# Editing an antibody against Staufen

The target is the DRBM domain of the maternal effect protein Staufen, from Drosophila melanogaster.

Target sequence: HMKEQLLYLSKLLDFEVNFSDYPKGNHNEFLTIVTLSTHPPQICHGVGKSSEESQNDAASNALKILSK

Starting antibody Fv, with its heavy (HC) and light (LC) chains each numbered sequentially: VH: QVQLQQSGPRLVRPSQTLSLTCAISGDSISSYFAMDSWIRQSPSRGLEWLGRTSAIRIWTNYYAVSVKSRITVNPDTSRNQFTLQLNSVTPEDTALYYCARTTQDFIEFELYDYWGQGTLVTVSS VL: QSALTQPASVSGSPGQSITISCTGTSSDIGYDDFVSWYQQHPDKAPKVLLYDVSKRASGVSSRFSGSKSGNTASLTISGLQAEDQADYHCSSFTSSRIWVFGGGTKLTVL

Co-folded model of the target and the binder:
Amino acid sequence: HMKEQLLYLSKLLDFEVNFSDYPKGNHNEFLTIVTLSTHPPQICHGVGKSSEESQNDAASNALKILSK
Amino acid sequence: QVQLQQSGPRLVRPSQTLSLTCAISGDSISSYFAMDSWIRQSPSRGLEWLGRTSAIRIWTNYYAVSVKSRITVNPDTSRNQFTLQLNSVTPEDTALYYCARTTQDFIEFELYDYWGQGTLVTVSS
Amino acid sequence: QSALTQPASVSGSPGQSITISCTGTSSDIGYDDFVSWYQQHPDKAPKVLLYDVSKRASGVSSRFSGSKSGNTASLTISGLQAEDQADYHCSSFTSSRIWVFGGGTKLTVL
């Protein structure tokens, strides 16, 4: 959901979005790093119990930064 | 509460530069969720999107193919406005010129557009 | 000569439904789902009705709906009313990251 919103903006406002997912430990824990090619560049992270959840958490944090 | 107020000349001679200004009140030109554009309208061409500027990537502008060799759109953050300059005009550039701002609210998931009042520009000897 | 092709005019009677087409290419209508529709009454600036193919802008009646198939987008107005008499314009974001407009359609309500 929030990942789709971030990708929507990236197409309209012409910046690139890169997601990198990393498992954390042996349990359902994931870290996602998202980078934005804005000016200045932005880096955010998200966490979750799945790649989808952590990506959406990272995207939510990115949207908060861009709304400021 | 957001308002766009246009200013600029209504008559421009061929080969000169058309310059228009769009002043924004009620919001900052530096808003990351805003796209600021110029659109013109004529009987022969209908609505024609000309170009935009974006605060996300300052100075990264996109222009319509038909005018890209002659057009510049610039933000002026100190005056909270953006401008249109169209060089080497001909009578074909006679049109009603609009500035527009498009914003999107991710809390309410709504799109808003705001338009200036329009400036009818005639290019004639 | 407009990038997107619309019928020049359409007409309908009060209470009927009409559909206005907007045809482009794989580089615009067919590129992504960034298609908008604008209503314009005489002597006024355009006003967005729909964006992202089918989403209604704030305050727009549910009588206005939109769809897309391949390289053609459609605006449907149901329950025509006299105030729907206006010009209607489609626009699309393109693979070149610019916007293009259709030539416009004059709707007459008889």

All structures and outcomes here are computed predictions, and none has been checked by experiment.

## HC loops and their LC neighbours

The starting antibody has no reliable placement on the target, so what HC R57 and LC F34 touch is unknown. If I introduce HC R57L and LC F34Y, does predicted binding go down? Yes, it drops. The placement remains uncertain, leaving no contacts to explain why, and the start stays the current lead.

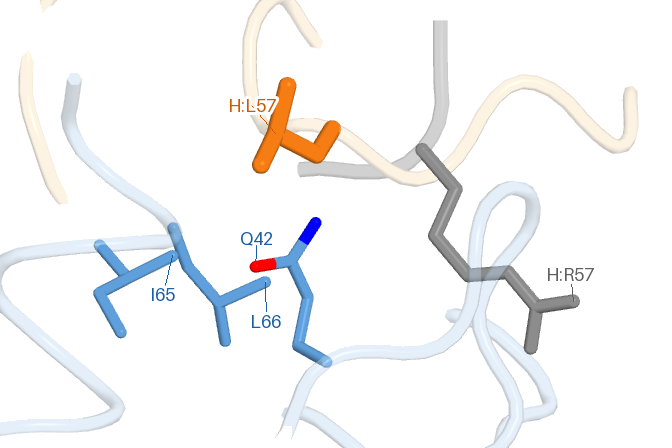
HC R57L near target Q42, I65 and L66, with the old binder overlaid on the new pose, the old side chain gray, the new one orange and target residues blue. Each close-up shows one of several predicted models, with close polar atoms joined by dashes; some don't hold up in repeat predictions, and the text doesn't count them.

LC R97N replaces an arginine in CDR-L3, also without known partners, with a short, neutral amide. Is it predicted to enhance affinity, reduce it or leave it alone? To reduce it. Again there is no dependable structure to interpret, and the edit is dropped.

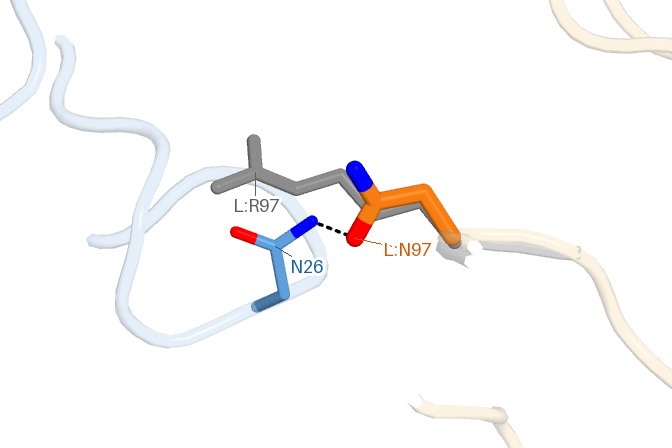
LC R97N near target N26, with the old binder overlaid on the new pose.

HC Q104Y and LC R97Q change both CDR3 loops, at positions whose contacts are still undefined. Should they go into an affinity-maturation round? Yes, they are predicted to boost binding, and this design becomes the current lead.

A credible interface now appears. HC Y104 hydrogen-bonds to target Q5 and lies against target Y8 and L9, while LC Q97 grazes target K11 and D14. An aromatic ring plausibly suits that greasy stretch of helix, but neither edit can be credited alone.

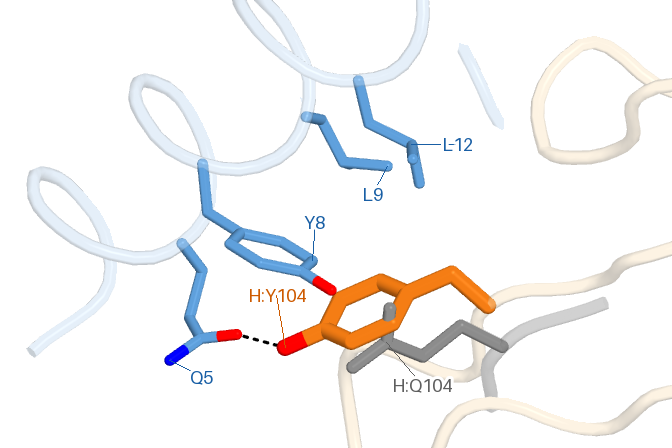
HC Q104Y beside target Q5, Y8, L9 and L12.

## CDR-H3 against the helices

HC F109L swaps a ring resting on target Q5 for a smaller, branched side chain. Does this variant retain less predicted affinity than the current lead? No, about the same. Leucine still reaches Q5, suggesting that the contact needs no ring. The edit is not carried forward.

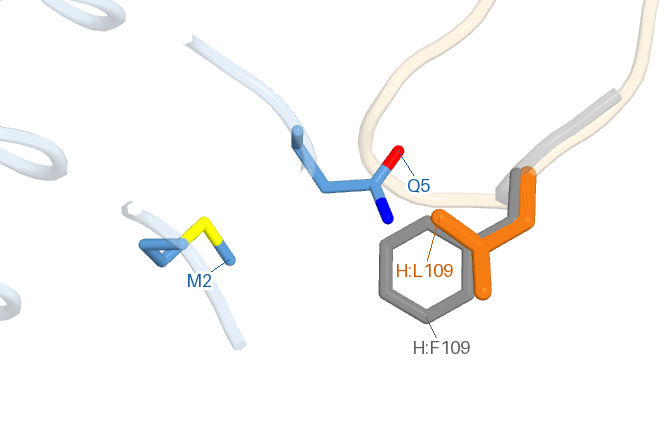
HC F109L beside target M2 and Q5.

HC F106Y adds a hydroxyl to a ring that touches target M2, L63 and S67. Does it sacrifice binding strength? No, predicted strength improves, and the edit is kept. Tyrosine stays against M2 and L63 but loses S67, and no new hydrogen bond appears, so the contacts do not explain the gain.

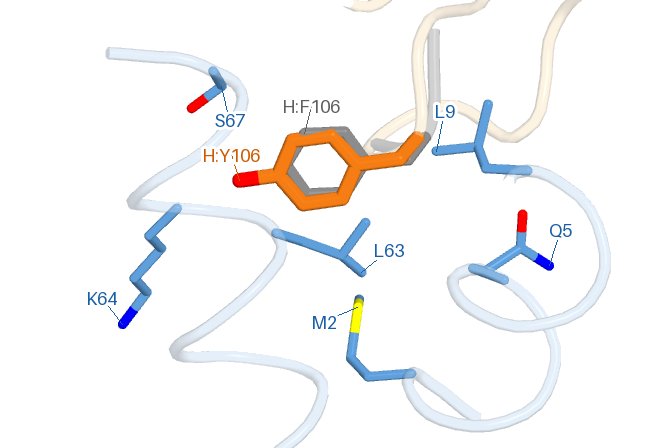
HC F106Y among target M2, Q5, L9, L63, K64 and S67.

## CDR-H2, CDR-H1 and the leucine patch

HC I58, in CDR-H2, leans on H39 in a target loop. If I remove its side chain with HC I58G, does modelled binding go down? No, it goes up, and glycine joins the current lead.

The glycine only brushes H39, while HC F33 gains a contact with target L63. Less bulk or a freer backbone may let the neighbouring loops settle more comfortably against the target.

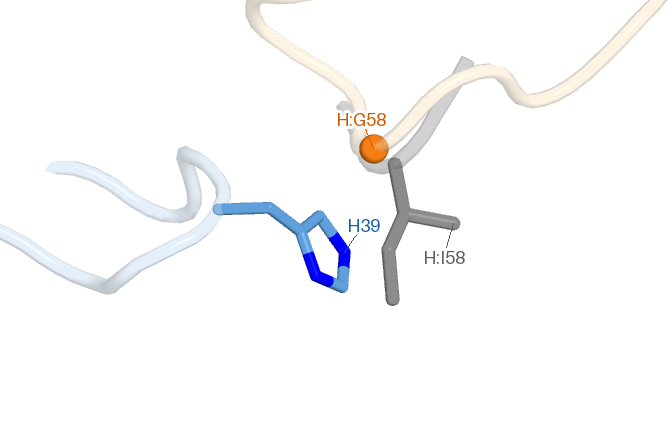
HC I58G beside target H39.

HC M35L alters a CDR-H1 residue lying against target L12 and L13. Would you call its predicted effect affinity-enhancing, affinity-reducing or affinity-neutral? Affinity-neutral. Leucine keeps both contacts, and HC R52 gains a hydrogen bond to the backbone of target L12. One hydrophobic side chain seems to stand in for the other, and methionine stays.

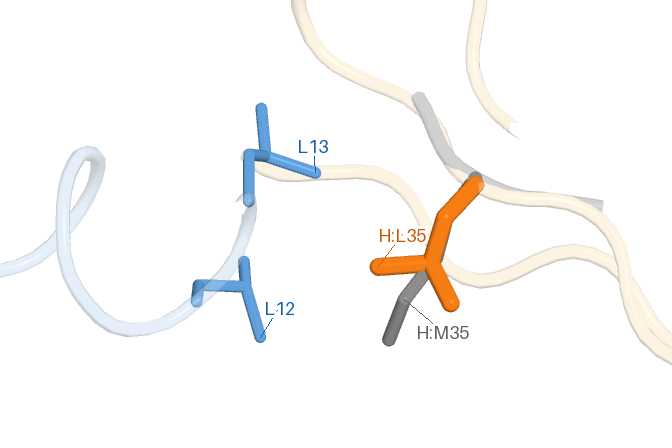
HC M35L beside target L12 and L13.

HC F33L shrinks a side chain that spans target L9, L63, L66 and S67. Does it belong in a maturation round? It is optional, since predicted binding seems unaffected.

Leucine loses L63 but holds the rest. Meanwhile, HC Y106 reaches target K64 and S67, and HC R52 hydrogen-bonds to the target L12 backbone, which may compensate. The current lead keeps phenylalanine.

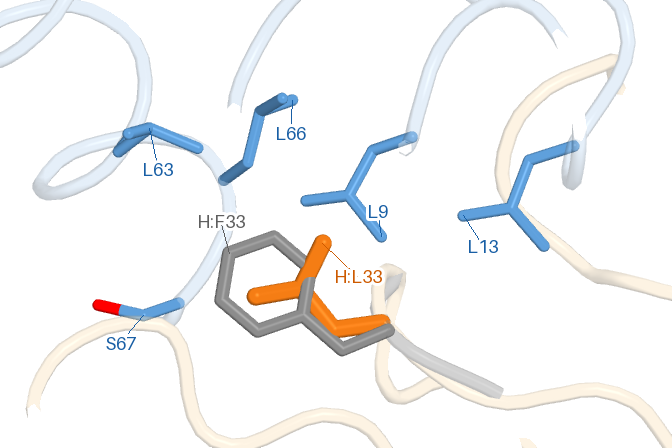
HC F33L among target L9, L13, L63, L66 and S67.

## The edges of the CDR3 loops

HC I107L and HC F109D come together. The isoleucine has no consistent target partner, and the phenylalanine sits against target Q5. Does this variant hold less computed affinity than the current lead? No, it holds more, and both edits are kept.

HC L107 likewise makes no lasting contact, and HC D109 still meets Q5. HC Y104 trades its hydrogen bond to Q5 for close packing, and HC Y106 now touches Q5 too. A small polar residue may suit the space beside this glutamine, though the paired edits leave the cause open.

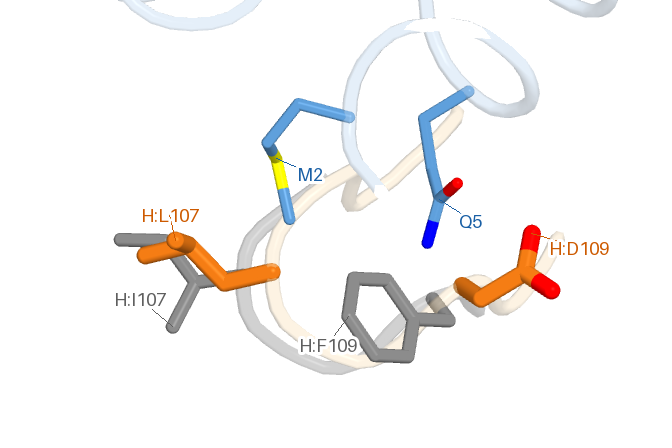
HC I107L and HC F109D, shown with target M2 and Q5.

LC F93L replaces a CDR-L3 ring that has no stable contact with the target. Does it cost binding strength? No, predicted strength improves slightly, enough to make this the current lead. Leucine skims target K11, LC Q97 settles against target D14, and HC L111 loses contact with target Y8. The small benefit may come indirectly, from loops adjusting.

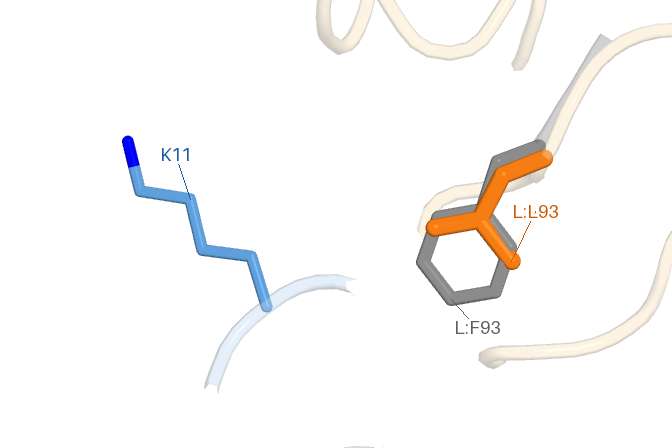
LC F93L beside target K11.

## HC side chains over the hydrophobic face

HC F33 covers target L9, L63, L66 and S67, while HC Y106 touches target M2, Q5 and L63. If I combine HC F33L with HC Y106F, does predicted binding fall? Yes, it falls, and neither edit is kept.

HC L33 lets go of L63. HC F106 contacts target M2, L63, K64 and S67 and makes a backbone hydrogen bond to Q5, while HC Y104 loses its packing there. New contacts from HC Y32, M35 and R52 do not rescue the design. Thinner coverage of L63 may contribute.

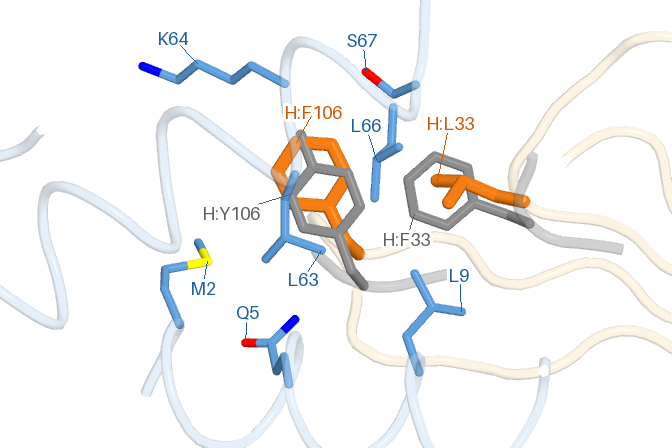
HC F33L and HC Y106F among target M2, Q5, L9, L63, K64, L66 and S67.

HC Y106F alone removes the hydroxyl from the ring beside target M2, Q5 and L63. Is its expected effect on affinity enhancing, reducing or neutral? Neutral, so tyrosine stays. The ring keeps those partners, HC Y32 hydrogen-bonds to the target H39 backbone, and HC L111 regains target Y8.

The hydroxyl's earlier advantage therefore seems to depend on its surroundings. The comparison also points to HC F33L as the liability in the previous design, at least alongside HC F106, although an earlier lead tolerates it.

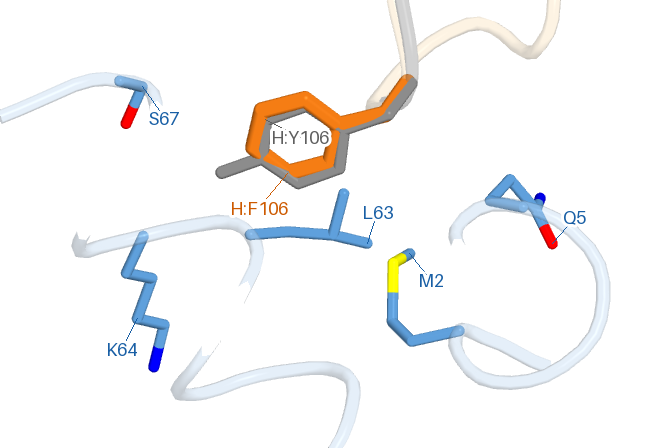
HC Y106F among target M2, Q5, L63, K64 and S67.

HC Y32L replaces a ring resting on target L66, and HC S54I enlarges a CDR-H2 residue with no regular target contact. Should this pair go into a maturation round? No, it is predicted to undermine binding severely, and it is discarded.

The antibody can no longer be placed reliably on the target. Losing the ring or crowding CDR-H2 could be responsible, but this design cannot separate the two.

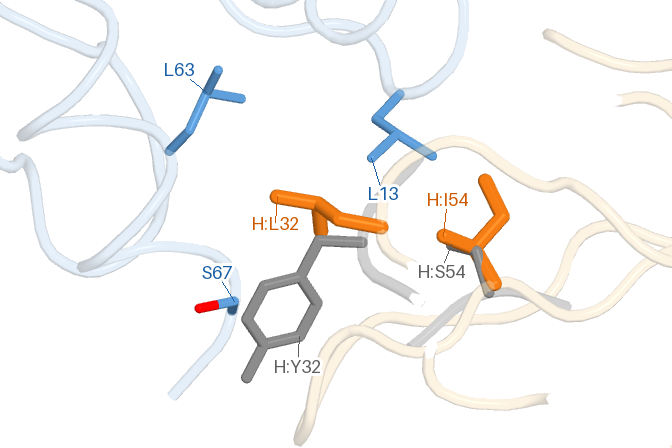
HC Y32L and HC S54I with target L13, L63 and S67, the old binder overlaid on the new pose.

HC M35E puts a carboxylate where methionine touches target L13. Does the variant retain less modelled affinity than the current lead? Yes, it retains less, and methionine stays.

Glutamate still reaches L13, as does HC R57 now, and HC Y32 and R52 gain hydrogen bonds to the target backbone. The likely penalty is taking a charge out of water and setting it against a leucine. That also fits the earlier tolerance of HC M35L.

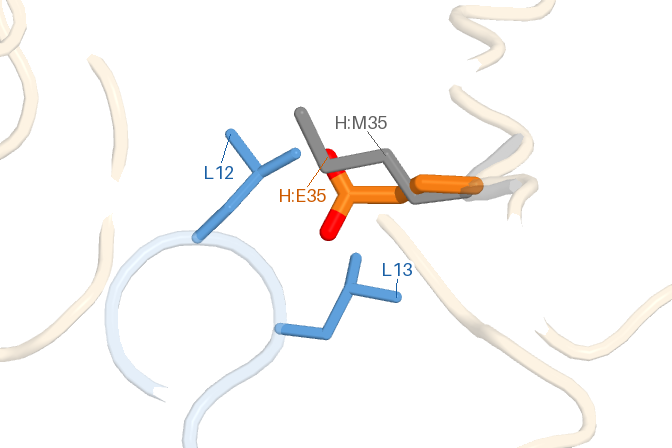
HC M35E beside target L12 and L13.

## Around the rim

LC F34Y returns on its own, adding a hydroxyl to a CDR-L1 ring that now lies across target Y8, K11 and L12. Does it sacrifice binding strength? No, predicted strength is preserved.

Tyrosine keeps those contacts and hydrogen-bonds to the Y8 backbone, while HC R57 gains target L13 and a hydrogen bond to the target S37 backbone. Such bonds may only repay the cost of displacing water. The current lead is unchanged.

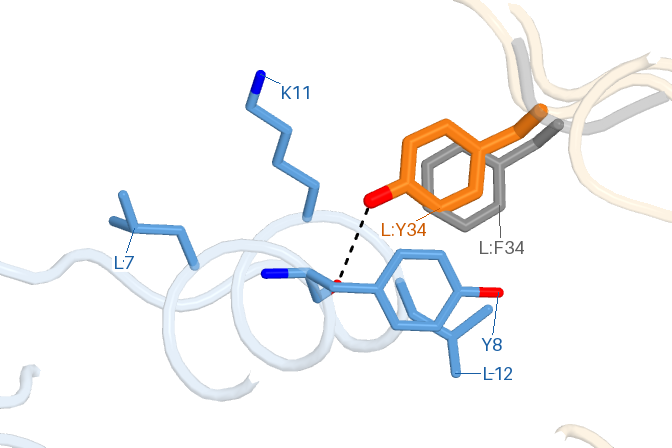
LC F34Y beside target L7, Y8, K11 and L12.

HC Y32 lies against target L66. If I introduce just HC Y32I, does computed binding go down? Yes, it drops, so tyrosine is retained.

Isoleucine still touches L66, but HC F33 loses target L63. A new salt bridge from LC D32 to target K11 and a hydrogen bond from HC R57 to the target S37 backbone do not make up the difference. The tyrosine may help position its aromatic neighbour.

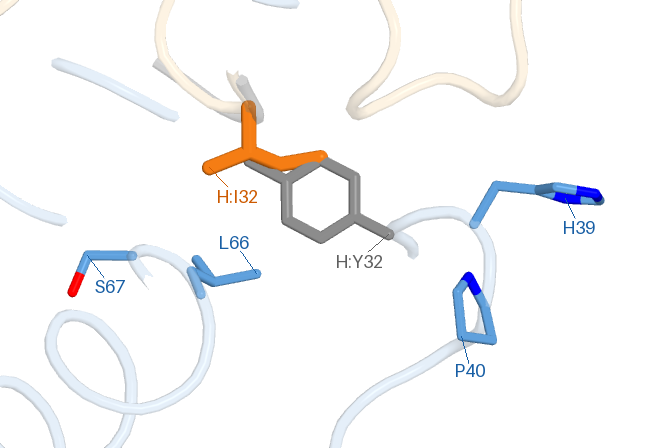
HC Y32I near target H39, P40, L66 and S67.

HC D109E lengthens the acidic side chain touching target Q5. Is it predicted to raise affinity, lower it or make little difference? It makes little difference, and aspartate stays. Both HC E109 and HC Y104 now hydrogen-bond to Q5, while HC Y104 and Y106 lose their packing against it, in what looks like an even trade.

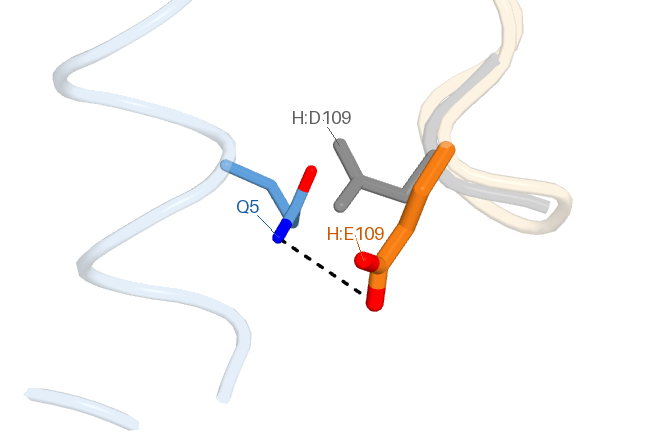
HC D109E beside target Q5.

## The whole interface

The best design overall carries HC I58G, Q104Y, F106Y, I107L and F109D, together with LC F93L and R97Q. It is predicted to bind far better than the start, with a confidently modelled interface.

Its sequence: VH: QVQLQQSGPRLVRPSQTLSLTCAISGDSISSYFAMDSWIRQSPSRGLEWLGRTSAIRGWTNYYAVSVKSRITVNPDTSRNQFTLQLNSVTPEDTALYYCARTTYDYLEDELYDYWGQGTLVTVSS VL: QSALTQPASVSGSPGQSITISCTGTSSDIGYDDFVSWYQQHPDKAPKVLLYDVSKRASGVSSRFSGSKSGNTASLTISGLQAEDQADYHCSSLTSSQIWVFGGGTKLTVL

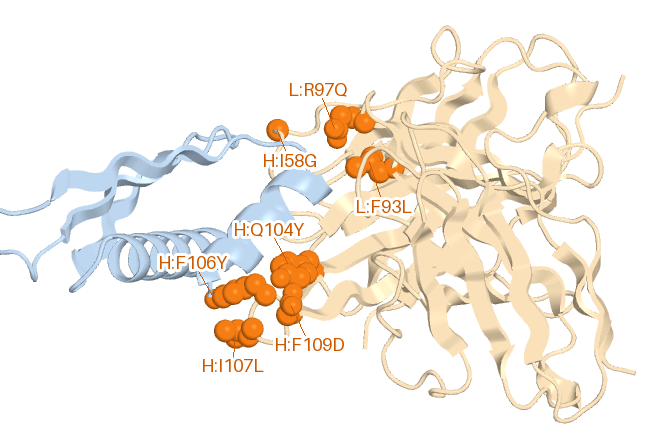
The final complex, with the target pale blue, the binder pale orange and side chains that differ from the start as orange spheres.

The predictions favor aromatic rings over the target's helices: HC Y104 on target Q5, Y8 and L9, HC F33 bridging target L9 to L63 and L66, and HC Y32 on target L66. In the finished interface, phenylalanine and tyrosine serve about equally at HC 106, beside target M2 and L63, and at LC 34, beside target Y8, K11 and L12. HC 35 prefers a hydrophobic methionine or leucine against target L13.

Toward the target's loops, HC I56 covers target F15 and T38 and shares a backbone hydrogen bond with target H39, though no edit tests it. The polar side chains of HC R57, HC Y62 and LC Q97 gather around target D14. Glycine is favored over isoleucine at HC 58, leucine slightly over phenylalanine at LC 93, and either acidic residue suits HC 109 beside target Q5.

The predictions argue against a negative charge at HC 35 and against trading the ring at HC 32 for a branched aliphatic side chain, and the same trade is risky at HC 33. They also discourage choosing an edit just for its extra hydrogen bonds, which often bring no gain on this largely hydrophobic surface.